The nanobody covered a patch of FilI, a histidine kinase from Methanothrix harundinacea, where a short strand ran among loops and helices. Hydrophobic side chains lay there alongside charged and polar ones. All structures and outcomes described here were predicted by computation, not measured in experiments.

Target sequence: RDRLLSASAAASYSLLVNYDIDQIIIDVLQLLGEAVEADRAYIFENQTVDGEVLMSQRYEWTKGEVEPQINNPVLQSLPYHPDSSTFYEIISRGRPYVGLVKDLPESERAYLAPQGIVSILIVPIFVEDRLWGFIGFDDCHRERFWSNGEISVLQVAAGSIGGAFIR

Starting nanobody, numbered sequentially like the target: DVQLVESGGGLVQPGGSLRLSCAASGFTFSRYHMGWFRQAPGKEREFIGAISDSGGNTAYEVSEKGRFTISRDNSKNTLYLQMNSLRPEDTAVYYCAASKYWVQEFEYDYWGQGTLVTVSS

Predicted complex (target, then binder):
Amino acid sequence: RDRLLSASAAASYSLLVNYDIDQIIIDVLQLLGEAVEADRAYIFENQTVDGEVLMSQRYEWTKGEVEPQINNPVLQSLPYHPDSSTFYEIISRGRPYVGLVKDLPESERAYLAPQGIVSILIVPIFVEDRLWGFIGFDDCHRERFWSNGEISVLQVAAGSIGGAFIR
Amino acid sequence: DVQLVESGGGLVQPGGSLRLSCAASGFTFSRYHMGWFRQAPGKEREFIGAISDSGGNTAYEVSEKGRFTISRDNSKNTLYLQMNSLRPEDTAVYYCAASKYWVQEFEYDYWGQGTLVTVSS
């Protein structure tokens, strides 16, 4: 049974037929987060300030007792640190960014580890061929491995989310 | 000078078994996650499975479930792939690879040159 394919299809349909984008995005994060058995699902939006791209968390879903990060000020106007990390380069090319927090550069561990994240998956969101932001999924308990099948379905879902942000 | 050298490939009959080895040198083997990949003629390279730096975690492509087992011996700087119930579709060049990241898709830092496995009656 393919729970994730079904969840992605339902998410895409909801994004197509509903007008309240903020509420629909939260429902989509819950649907996807539950389907991949993540502890958090979230969306960051990029902004450009004086030629520098910064990321800010805009939406979040959490599973059960997992500590929310939606009000964490560290996750607002956060630089990508392109001189010390390949994160921006990888996702700007349309590729997912995945791994264990312990394996990531210090510039990323500094804000990921305090959130209790053990394993992370990031899928870029493009709007009109520009990197608008990304959707992310955390495992806060296990050294979770993310399969190509999960990533591919979530890439389709990210495309649907990007389509919904077009005004 | 990093080296990953695969060995153990060859001709095997359908239903047979084969064990591949990957000898690593030139880097701290125990700090790298390791993966096995294969590429059949005329096809894109595909992921088989991975094992974490300590050997405590493994992940496999779903289609290979139950037939292939990945292990490592950090004291010998060696990665292994045990392949059982082999089929003609398993005919490919098999590669080991090393990554700093626990991932399936990308950013393997080092790659071996491959060993050929042929499954034929």

The nanobody's CDR3 made most of the starting contacts, reaching target R95, V98, L100, F145 and N148. CDR1 and CDR2 met the target's charged K102, D103 and E143, while CDR2 and framework residue F47 also rested against target F145. Each mutant was compared with the template, meaning the best design up to that point.

## K100T+V103S

The pair K100T+V103S was expected to leave affinity about the same. Binder K100 had only grazed target D103, whereas binder V103 had packed against target V98. Serine offers less hydrophobic surface than valine, but the mutant could not be placed reliably, so its contacts gave no explanation for the tolerance. The starting design remained the template.

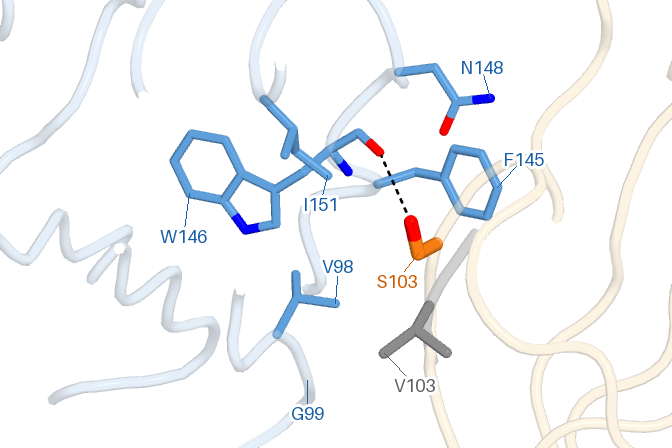
V103S is shown near target V98, F145 and W146, with the old side chain in gray, the new one in orange and target residues in blue. The close-ups each come from a single predicted structure, whose polar contacts are dashed; the description keeps to bonds found in a majority of the models.

## W102V+E107Q

For W102V+E107Q, the predicted effect was negative. Binder W102 had lain against target L100 and F145 and hydrogen-bonded to the backbone of E143, while binder E107 had formed a salt bridge with target R95. Valine lacks the broad ring and its hydrogen-bond donor, and glutamine lacks the charge. Either loss could have mattered, and no dependable structure emerged to distinguish them. Neither substitution was kept.

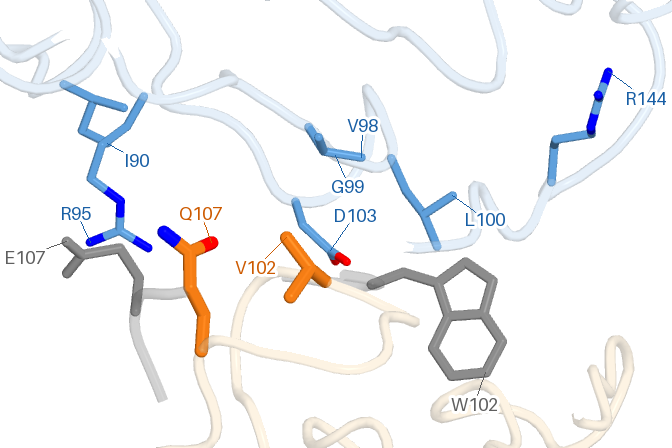
W102V+E107Q is shown with target R95, V98, L100 and D103.

## N57Y+V103S

N57Y+V103S was expected to reduce affinity and was set aside. Binder N57 had hydrogen-bonded to target E143, and binder V103 had touched target V98; the new contacts were uncertain. Because V103S had been tolerated alongside K100T, the bulky tyrosine was the likelier cause, although it was not tested alone.

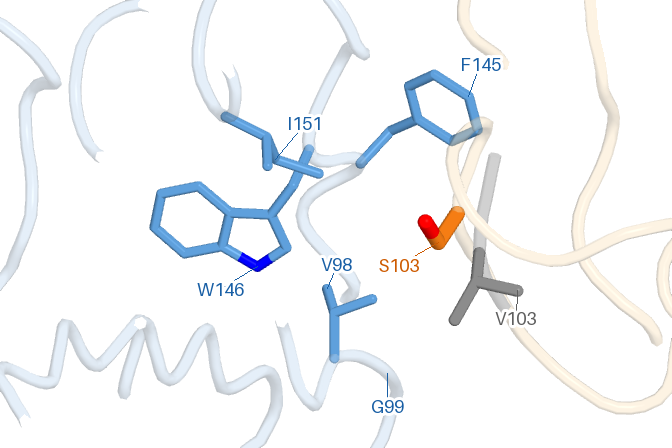
V103S appears beside target V98, G99, W146 and I151.

## N57S+V103T

The predicted effect of N57S+V103T was positive. Binder S57 preserved the hydrogen bond to target E143, and T103, branched like valine, still packed against target V98. Elsewhere, binder E105 gained contact with target P96, binder Y101 left target L104, and binder Q104 lost its hydrogen bond to the backbone of target N148. These shifts did not clearly explain the gain or assign it to one substitution. Both entered the template.

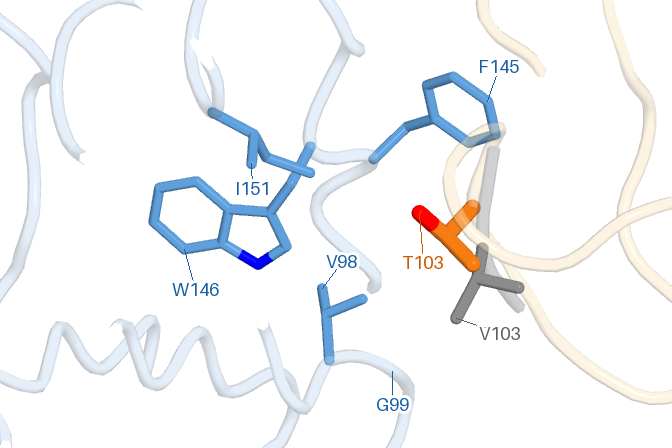
V103T is drawn with target V98, F145, W146 and I151.

## E105Y

E105Y was expected to enhance affinity. In the template, binder E105 had formed a salt bridge with target R95 and packed against P96 and V98. Tyrosine instead lay against target P96 and I151, retaining the hydrogen bond from its own backbone to target N148. Binder W102 also gained packing against target E143. An aromatic ring probably suited the nonpolar proline and isoleucine well enough to outweigh the lost salt bridge. E105Y was carried forward.

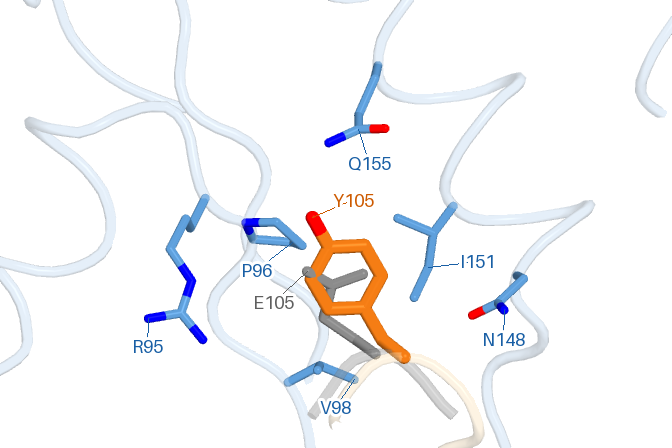
E105Y is shown among target R95, P96, N148 and I151.

## W102D+F106H

With W102D+F106H, the predicted effect was strongly negative. Binder W102 had covered target L100, E143 and F145, and binder F106 had leaned on target R95 and V98. The mutant had no trustworthy placement. Aspartate plausibly removed packing while bringing a negative charge near target E143, and histidine may have been a poorer partner for V98. The template stayed unchanged.

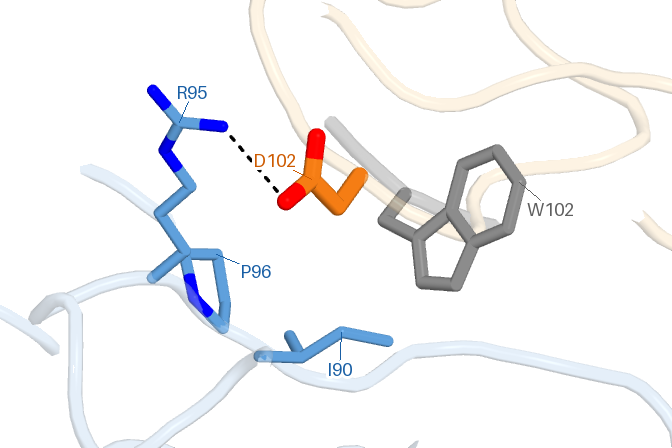
W102D is shown with target I90, R95 and P96, the old binder overlaid on the new pose.

## Y105E+F106E

A large reduction in affinity was predicted for Y105E+F106E. Binder Y105 had rested on target P96 and I151, and its neighbor F106 on target R95 and V98. How the mutant would sit was unclear, but adjacent glutamates probably matched this largely nonpolar surface poorly, even with an arginine nearby. The template kept both rings.

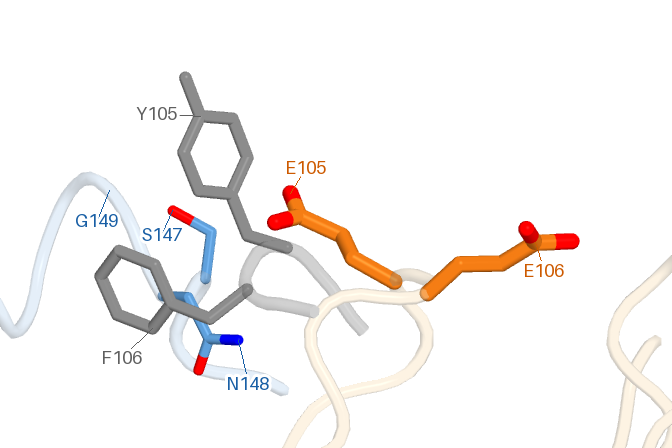
Y105E+F106E appears with target S147, N148 and G149, the old binder laid onto the new pose.

## A59Y+Y105I

A59Y+Y105I had a roughly neutral predicted effect and was not adopted. Binder Y59 touched target F145, as alanine had. Binder I105 maintained the packing against target P96 and I151 and the backbone hydrogen bond to N148, suggesting that hydrophobic bulk could stand in for a ring here. Binder A50 lost its packing against target F145, as did binder W102 against target E143. The substitutions may each have been neutral or may have offset one another.

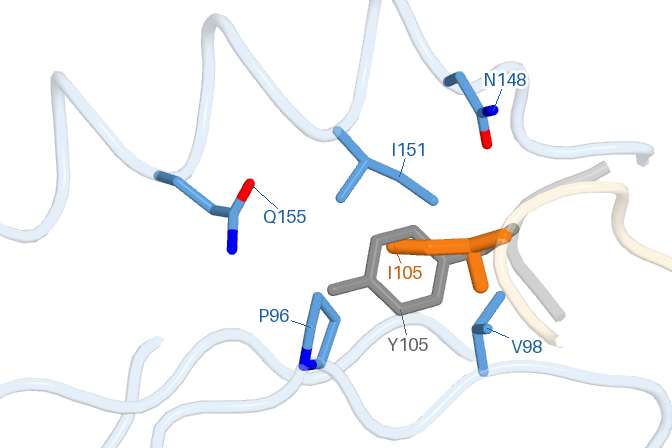
Y105I is drawn beside target P96, V98, N148 and I151.

## A59Y+F106Y

A59Y+F106Y was expected to enhance affinity greatly. Binder Y106 retained phenylalanine's packing against target R95 and V98 and added hydrogen bonds to the backbone of P96 and V98. Binder Y59 reached target S147 as well as F145. Meanwhile, binder Y101 gained contact with target D103, and binder A50 lost contact with target F145.

The new hydroxyl at position 106 offered an attractive explanation, since it could engage the target backbone without sacrificing the ring. Still, F106Y was not tested alone, and A59Y may have contributed. Both joined the template.

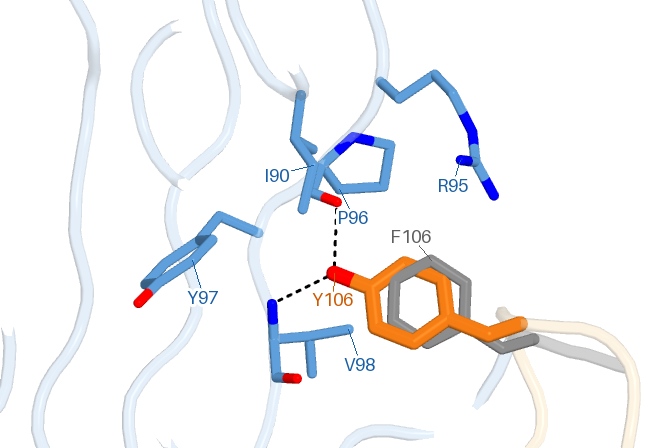
F106Y is shown with target R95, P96, Y97 and V98.

## W102T

The predicted effect of W102T was sharply negative, so tryptophan stayed. No reliable complex was obtained, but threonine seemed too small to span target L100, E143 and F145 or to reach the E143 backbone as tryptophan had. This single substitution isolated the importance of binder W102, which the earlier pairs had only suggested.

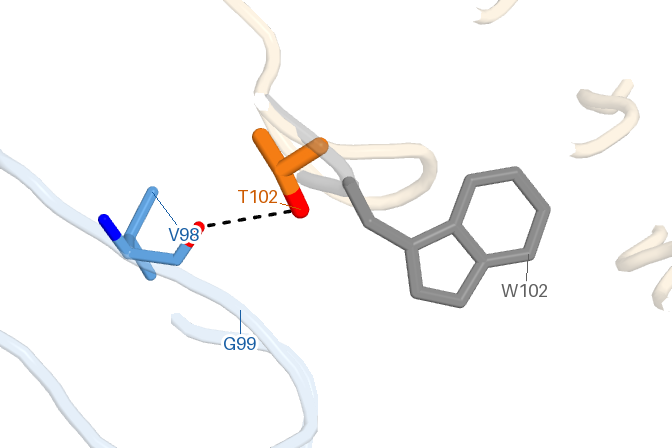
W102T appears near target V98 and G99, with the old binder superimposed on the new pose.

## H33N

H33N was expected to reduce affinity substantially. Binder H33 had hydrogen-bonded to target D103, whereas asparagine, perhaps too short, made no stable contact. Binder Y101 also lost its packing against D103. Binder T103 and Q104 gained hydrogen bonds to the backbone of target W146 and N148, respectively, and binder D53 no longer lay close to like charges, but these changes apparently did not compensate. The template retained H33.

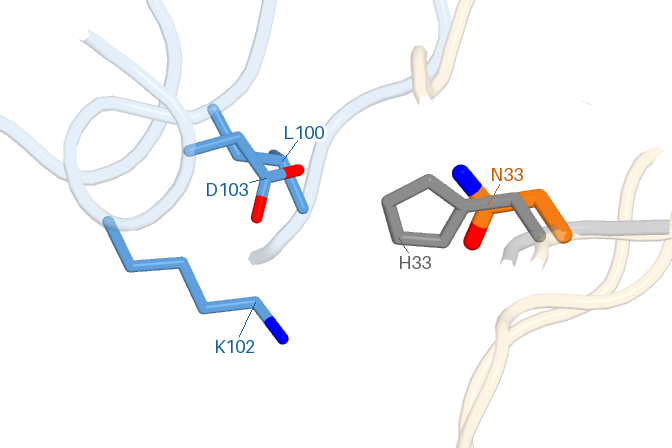
H33N is drawn with target L100, K102 and D103.

## Y101W

Y101W had a strongly negative predicted effect and was dropped. Binder Y101 had packed against target D103. The larger indole may not have fitted there, or the tyrosine hydroxyl may have mattered; the mutant's position was too uncertain to tell.

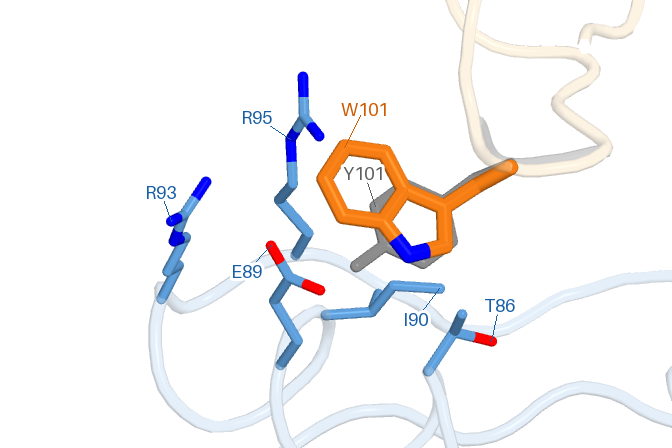
Y101W is shown with target E89, I90, R93 and R95, the old binder overlaid on the new pose.

## Y106W

For Y106W, affinity was expected to fall steeply. Binder Y106 had combined packing against target R95 and V98 with hydrogen bonds to the backbone of P96 and V98. Although the new contacts could not be established, tryptophan's different shape and lack of a hydroxyl probably prevented that arrangement. Y106 remained in the template.

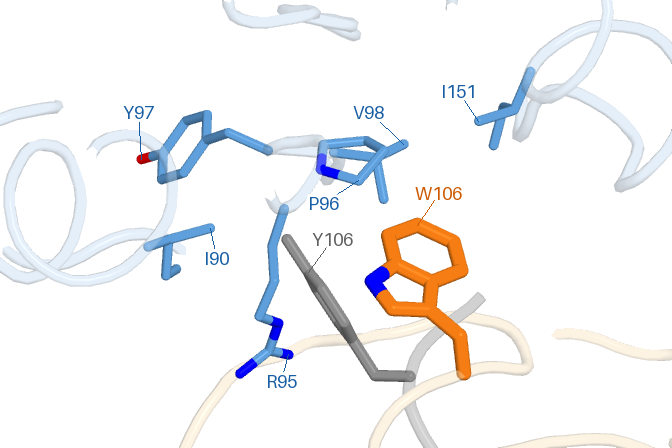
Y106W appears among target R95, P96, Y97 and V98.

## S57K+Y59A

S57K+Y59A was expected to reduce affinity markedly. Binder S57 had hydrogen-bonded to target E143, but lysine hardly engaged it despite the opposite charge. Binder A59 still touched target F145 but no longer reached S147. Among other shifts, binder Y106 lost its packing against target R95, and binder Y101 moved from target D103 to L104. Either substitution could have been responsible, and neither was kept.

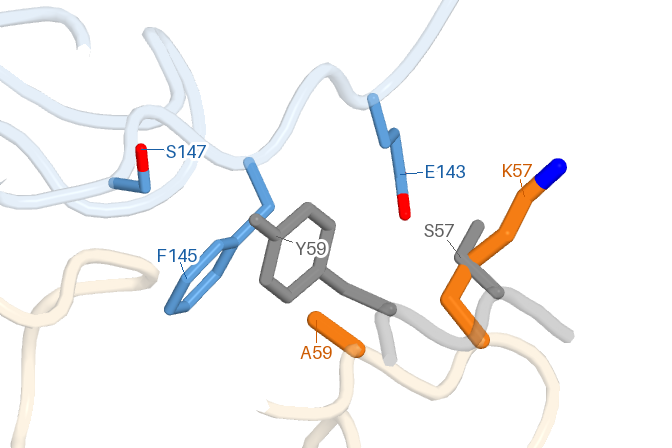
S57K+Y59A is shown beside target E143, F145 and S147.

## The final design and the target's preferences

The best design carried N57S+A59Y+V103T+E105Y+F106Y, which together were expected to enhance affinity greatly over the start.

Final sequence: DVQLVESGGGLVQPGGSLRLSCAASGFTFSRYHMGWFRQAPGKEREFIGAISDSGGSTYYEVSEKGRFTISRDNSKNTLYLQMNSLRPEDTAVYYCAASKYWTQYYEYDYWGQGTLVTVSS

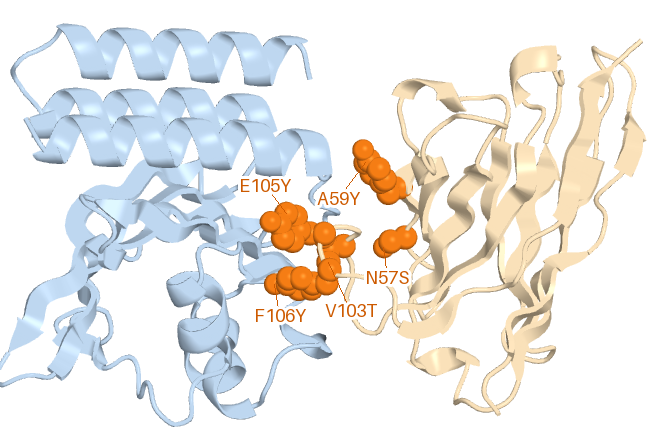
The final complex is shown with the target in pale blue, the binder in pale orange and the side chains that differ from the start as orange spheres.

The predictions favored an aromatic CDR3 with closely matched shapes: W102 over target L100 and F145, Y101 against target D103, and Y106 bonded to the backbone of target P96 and V98. Binder position 105 favored hydrophobic bulk against target P96 and I151, supplied by tyrosine or possibly isoleucine. In CDR1, histidine at position 33 was preferred to asparagine as the partner for target D103. Support for binder S57 beside target E143, binder Y59 on target F145 and S147, and binder T103 on target V98 came only from paired substitutions.

The predictions disfavored shrinking binder W102, enlarging Y101 or Y106 to tryptophan, and placing acidic residues against the target's nonpolar surface. Less certainly, they also disfavored long or bulky side chains at binder position 57. Overall, they favored covering the hydrophobic patch with side chains that fitted it while keeping hydrogen bonds to the target's backbone and acidic residues.